Side-chain swaps in a minibinder against a Campylobacter YopX domain protein

The target was a YopX protein domain-containing protein from Campylobacter, possibly a single domain of it, with the sequence: MLKKLKYKKMNNLKAVRLNNGCDFKCNTIIENYRFDKSGKNITSTKLKGFILEDGDIFDVNFIESVLWVDLSDKDKNEYWIDLPSYTEDFYLEKPISVEAYFS

The starting design was a helical minibinder of 79 residues: MDILKVRKEAEKYVDYLVDEEGLSLEETTKELKKVVNKYINQVKKEVDPGDKKKEKLLIIRLLKMGQRILKKLKERFEQ

Predicted structure:
Amino acid sequence: MLKKLKYKKMNNLKAVRLNNGCDFKCNTIIENYRFDKSGKNITSTKLKGFILEDGDIFDVNFIESVLWVDLSDKDKNEYWIDLPSYTEDFYLEKPISVEAYFS
Amino acid sequence: MDILKVRKEAEKYVDYLVDEEGLSLEETTKELKKVVNKYINQVKKEVDPGDKKKEKLLIIRLLKMGQRILKKLKERFEQ
């Protein structure tokens, strides 16, 4: 089992901005995960899409940017982060256990 | 804008890119994104700037159309 698709709620994520279009509230992403041979550790993730608050699902390829809040910041400042035109796997420098990643 | 006509045109274009030009999933996805962006720009030009509700509705319909086409495209490459 090399990959698994999961929905993940992200408290940092507030909205998505579509191509030349509107902003939509969003706090949930869709990711693929890659696992090591043991299956106990995640070695990479890949952003696949977003679930909007109204239940619509958008593929990452149609999202221009996301509105992000830095939860470590006392003021909880929000800022827009541009997404790449095509996403790739994000390989972790060190694997993280499945248990730790989803806690 | 006629969303049914736009969808048929985009579907034909995507089919052409794959069947005749032999583009990869990644290459065809980039071209599909450009087509959807072109239609969104047309909506922004055609709809009265004061009618933001109509503009948003049409843009959402175009994006859902694009996603439907992309889903079918991904299924072609997985088979």

The site included strand residues L18, F24 and F58 of the target, the nearby acids D56 and D59, helical N61 and F62, and loop residues N20 and Y86. The binder faced it with helices 2 and 3. All structures and outcomes were computed, with each verdict drawn from a predicted interface and none from an experiment. Each design was made from, and compared with, the best so far, termed the incumbent.

The first design swapped E to W at position 26 and V to W at position 36, helix 2 residues that had rested on target Y86 and F62, respectively. The pair left the binder weaker in prediction. No reliable placement on the target emerged, perhaps because one or both indole rings were too bulky.

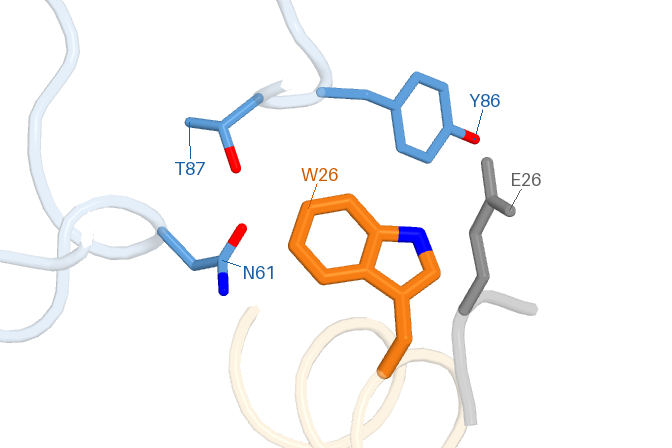
E to W at position 26 near target N61, Y86 and T87, with the old side chain gray, the new one orange and target residues blue. The close-ups each come from a single predicted structure, whose polar contacts are dashed; the text follows the consensus of the predictions, so the two can differ.

The next combined K to D at position 30, in helix 2, with I to K at position 60 and G to F at position 66, in helix 3. I60 had lain against target F24, while K30 and G66 had only grazed target Y86 and F62, respectively. There was reason to expect much stronger binding, and this design became the incumbent. K60 stretched across target F24 and F58 and formed salt bridges with target D54 and D56, a setting suited to lysine's hydrocarbon stem and charged tip. F66 met target F62, D30 made no lasting contact, and binder K56 gained a hydrogen bond to the backbone of target D23. The improvement could not be assigned to any one swap.

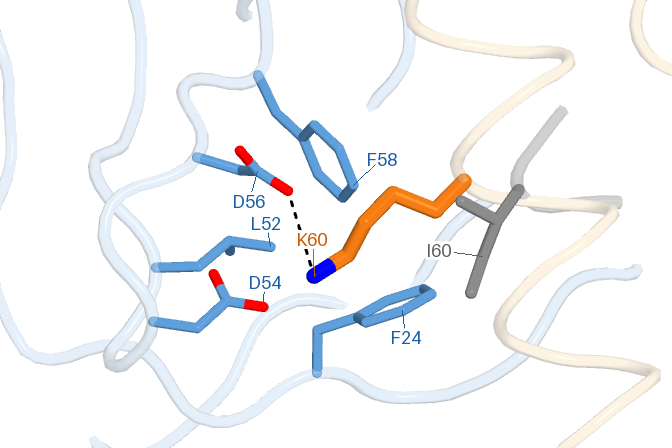
I to K at position 60, with target F24, D54, D56 and F58.

A swap of T to S at position 29 altered a helix 2 residue that leaned on target N61. This binder was predicted to fall far short of the incumbent. Its position on the target became uncertain, suggesting that threonine's methyl group supplied useful packing.

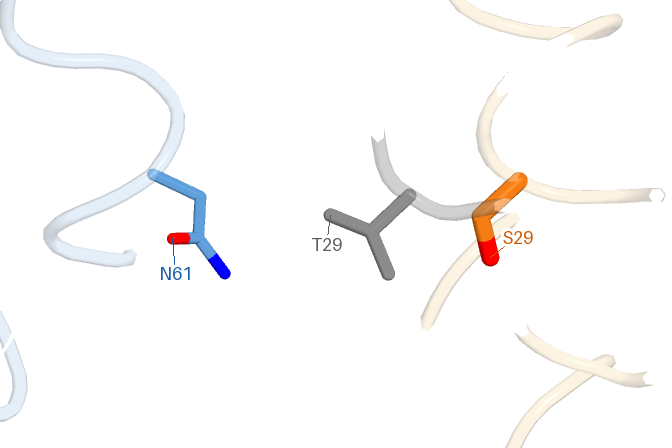
T to S at position 29, with target N61.

Another design joined Y to E at position 16, K to Y at position 60 and Q to S at position 67. Y16, in helix 1, had no stable target contact, K60 held its salt bridges, and Q67, in helix 3, hydrogen-bonded to the target backbone at I57 and D59. The result was probably a much worse binder, as modelled. Y60 kept the aromatic packing and hydrogen-bonded to target D56, S67 retained the bond to target D59, and E16 stayed off the interface. Losing the charge at position 60 was a plausible cause, though not isolated.

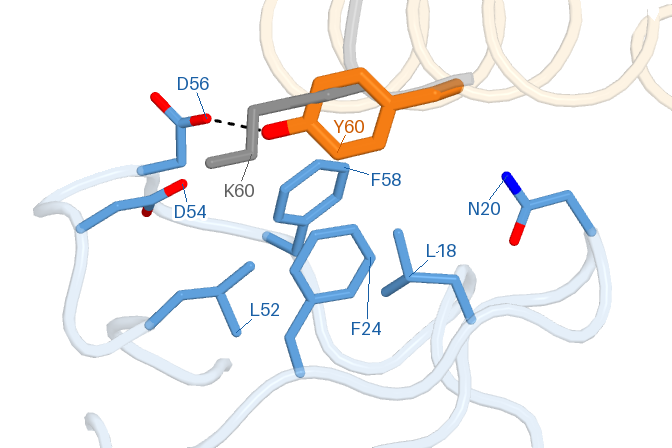
K to Y at position 60, with target L18, F24, D54, D56 and F58.

Q to N at position 67 shortened a side chain that, besides its backbone bonds, lay against target F58, D59 and F62. The swap left predicted binding weaker. N67 kept only the bond to the backbone of target D59, and binder K33 lost its bond to the backbone of target S85. The shorter amide apparently fitted less well.

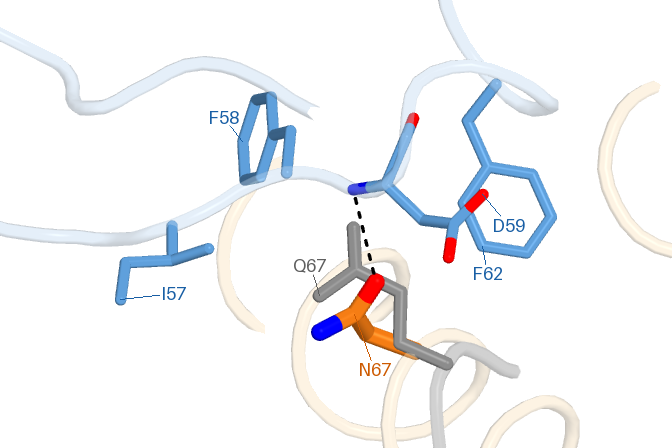
Q to N at position 67, with target I57, F58, D59 and F62.

L to I at position 70 reshaped a helix 3 residue nestled against target D59, N61 and F62. Binding was expected to be much weaker. No dependable complex was obtained, possibly because branching nearer the backbone spoiled the fit or strained the helix.

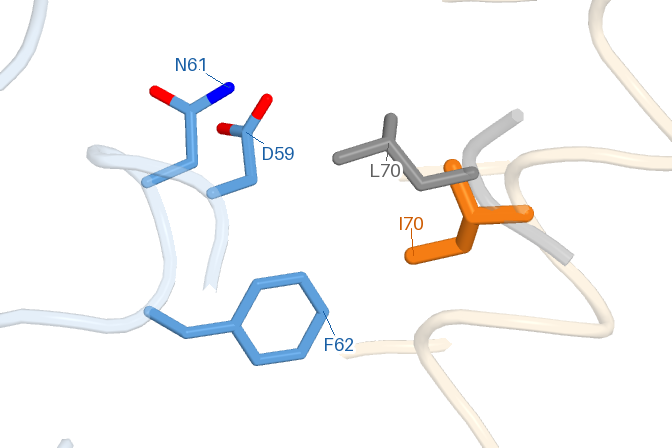
L to I at position 70, with target D59, N61 and F62.

K to Q at position 33 replaced the helix 2 lysine that touched target N61 and bonded to the backbone of target S85. In the model, this binder greatly underperformed the incumbent. It found no convincing placement, so lysine's reach or charge may have mattered.

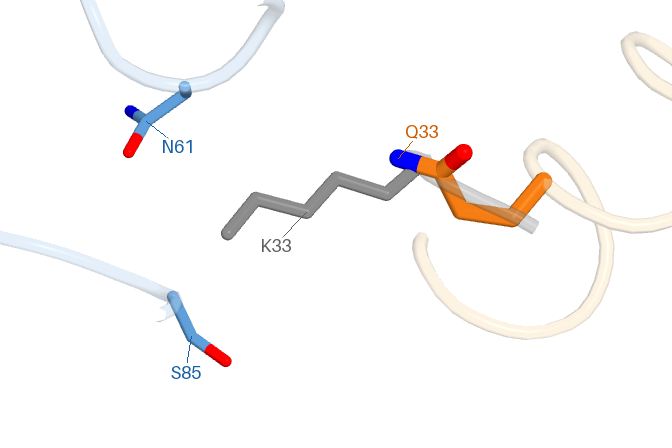
K to Q at position 33, with target N61 and S85.

I to V at position 40, E to R at position 55 and Q to L at position 67 came together. I40, in helix 2, had touched target N20; in helix 3, E55 had no regular partner and Q67 bonded to the target backbone. The prediction was of a far worse binder. Its binding mode was unresolved; leucine's inability to form side-chain hydrogen bonds was one possible explanation.

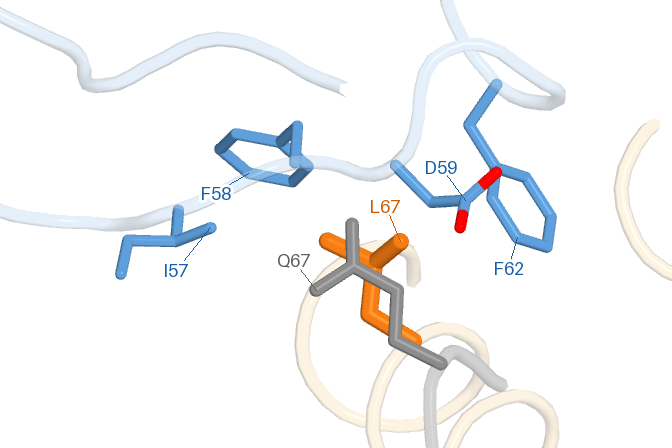
Q to L at position 67, with target I57, F58, D59 and F62.

I to V at position 40 was then paired with Q to S at position 67, again altering the contacts with target N20 and the target backbone. These swaps left a stronger predicted binder, which became the incumbent. V40 still touched target N20, S67 sat against target F58 and bonded to the backbone of target D59, and binder K33 now reached target F62. A compact polar residue may have let the helices settle more favorably, although this design did not separate the swaps.

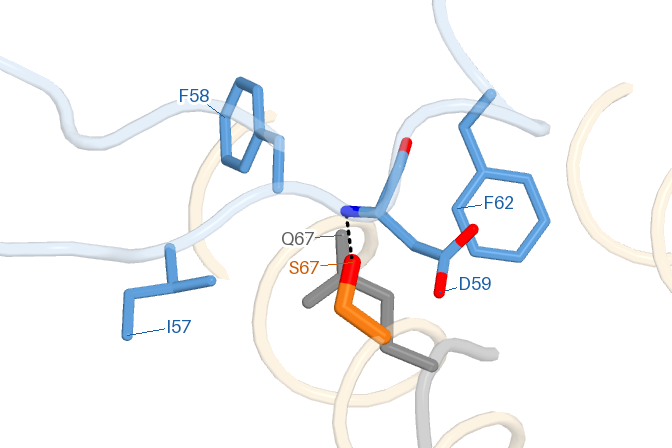
Q to S at position 67, with target I57, F58, D59 and F62.

L to T at position 63 changed a helix 3 residue seated on target L18, F58 and F62. There was reason to expect stronger binding, and the swap was carried forward. T63 kept the same partners, while binder N41 lost its hydrogen bond to target N20. The contacts did not explain the gain.

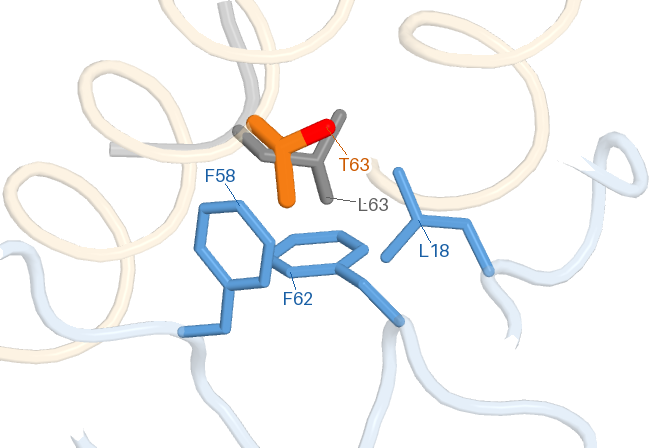
L to T at position 63, with target L18, F58 and F62.

S to R at position 67 put a long cation where serine had met target F58 and D59. This binder was computed to trail the incumbent by a wide margin. R67 touched target I57 and D59 without the backbone bond, and binder T63 parted from target L18, as though arginine's bulk displaced the helix.

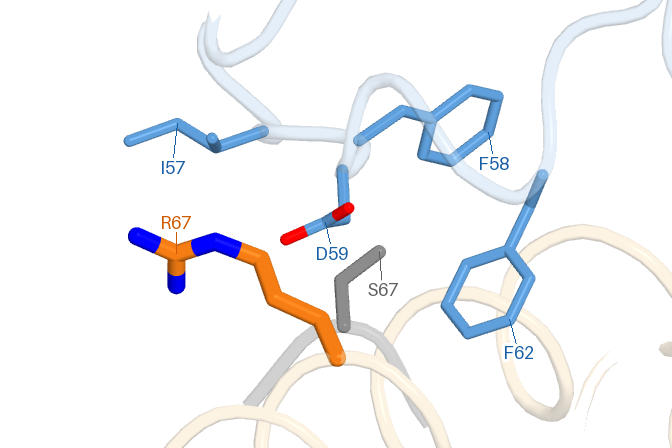
S to R at position 67, with target I57, F58, D59 and F62.

Y to N at position 39 concerned a helix 2 residue with no persistent target contact. The change was predicted to be roughly neutral and was not kept. N39 likewise stayed clear of the target, which probably explained the indifference.

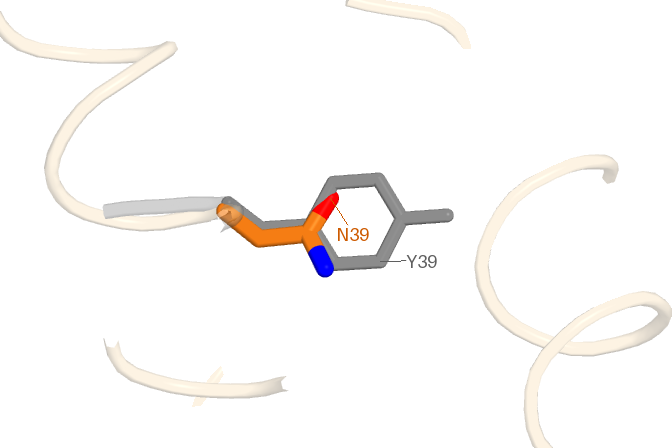
Y to N at position 39, with no target residue near enough to draw.

S to N at position 67 exchanged the hydroxyl beside target F58 and D59 for an amide. It left modelled binding weaker. N67 bonded to the target backbone at both I57 and D59, but binder E26 and K33 lost their packing on target Y86 and F62, respectively. Local bonding may have come at the expense of helix 2.

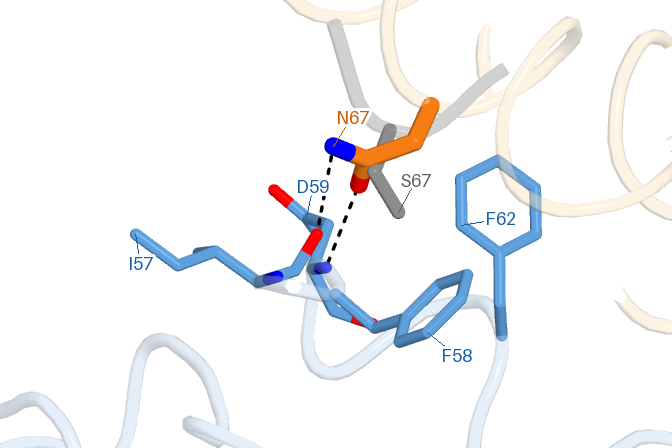
S to N at position 67, with target I57, F58, D59 and F62.

K to F at position 60 replaced the lysine that now lay over target F24, L52 and F58 and paired with target D54 and D56. Much weaker binding was to be expected. F60 preserved the packing without the salt bridges, pointing to the importance of charge.

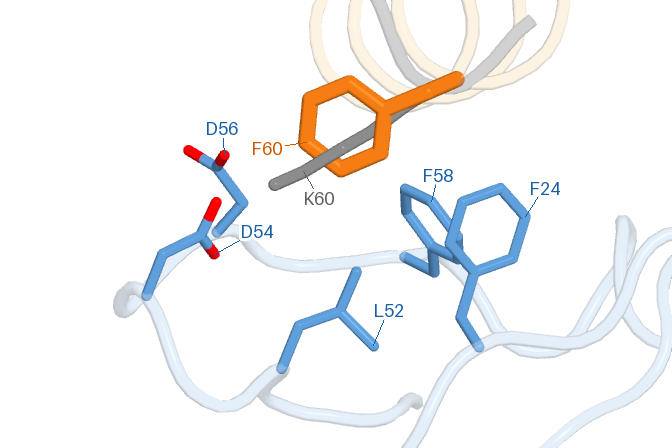
K to F at position 60, with target F24, L52, D54, D56 and F58.

K to R at position 56 accompanied K to M at position 60. Binder K56, in helix 3, had touched target C22 and F24 and bonded to the backbone of target D23, while K60 bridged to the acids. The design was predicted to underperform the incumbent. R56 reproduced the old contacts, whereas M60 kept only the hydrophobic ones, making the lost salt bridges the likelier cause.

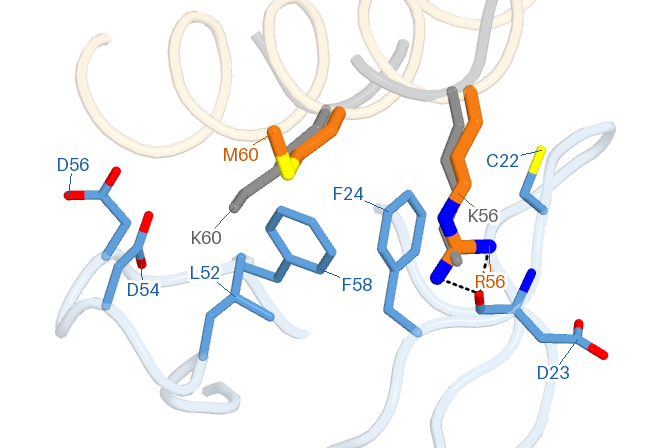
K to M at position 60 and K to R at position 56, with target C22, D23, F24, D54 and D56.

V to I at position 40, K to M at position 44 and K to R at position 64 were combined. In helix 2, V40 had touched target N20 and K44 had bonded to its backbone; in helix 3, K64 had formed a salt bridge with target D56. The computed outcome was about even, and the incumbent stood. I40 and R64 maintained their contacts while M44 merely brushed target N20, suggesting that the backbone bond was dispensable, unless the swaps offset one another.

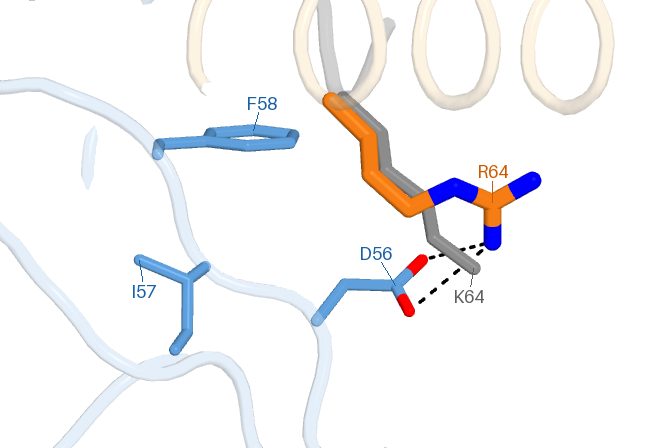
K to R at position 64, with target D56, I57 and F58.

S to Q at position 67 returned the starting residue to serine's place against target F58 and D59. This left a far weaker predicted binder. Q67 regained its bond to the backbone of target I57, but binder K33 lost touch with target F62. Small size seemed to matter more than added contacts, supporting a role for serine in the earlier paired gain.

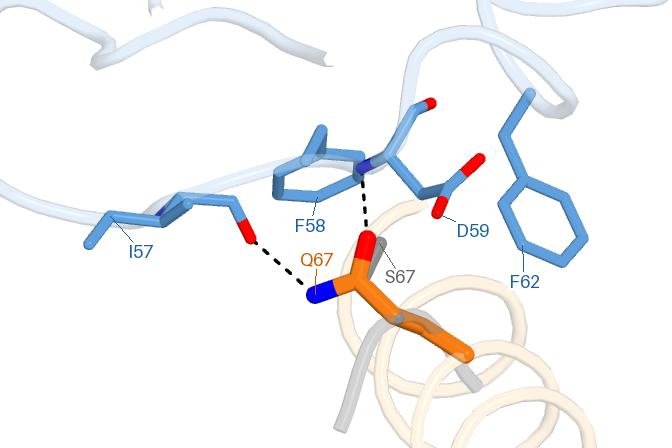
S to Q at position 67, with target I57, F58, D59 and F62.

K to W at position 60 set an indole where lysine had spanned the target's aromatic rings and acids. There was reason to expect far weaker binding. W60 lay on target F24 and F58 and hydrogen-bonded to target D56, while binder K33 slipped off target F62. A neutral hydrogen bond apparently could not replace the salt bridges.

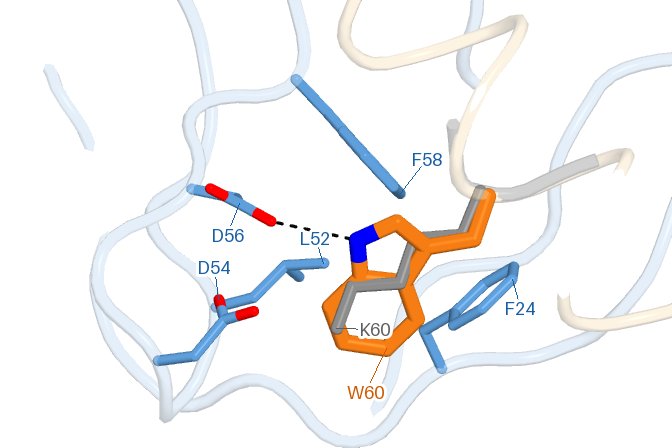
K to W at position 60, with target F24, L52, D54, D56 and F58.

The best design overall carried D30, V40, K60, T63, F66 and S67, and was predicted to bind far better than the start, with a confidently modelled interface: MDILKVRKEAEKYVDYLVDEEGLSLEETTDELKKVVNKYVNQVKKEVDPGDKKKEKLLIKRLTKMFSRILKKLKERFEQ

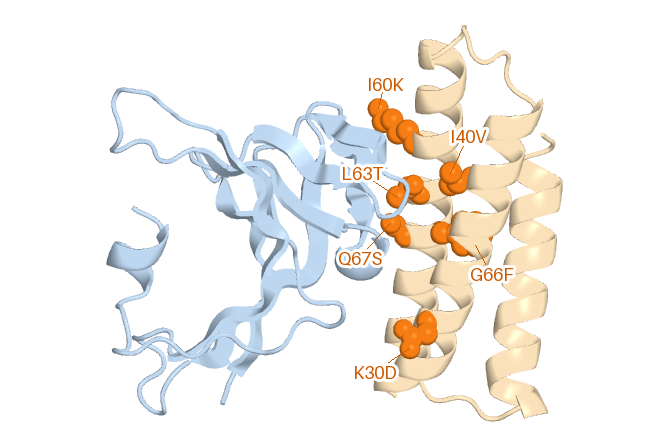
The final complex, with the target pale blue, the binder pale orange and side chains that differ from the start as orange spheres.

Against this target, the predictions favored an interface centered on binder helix 3. Position 60 called for lysine, which covered target F24, L52 and F58 while pairing with target D54 and D56, and position 67 for a small hydrogen-bonding serine at the backbone of target D59. Threonine at 63 and leucine at 70 were preferred around target F62, where phenylalanine at 66 also packed, though it was never tested alone. On helix 2, the predictions favored keeping T29 and K33 beside target N61, while changes at position 39, and jointly at 40, 44 and helix 3 position 64, were tolerated. They disfavored uncharged residues at 60, larger side chains at 67, paired tryptophans at 26 and 36, and even the conservative swaps tried at 29, 33 and 70.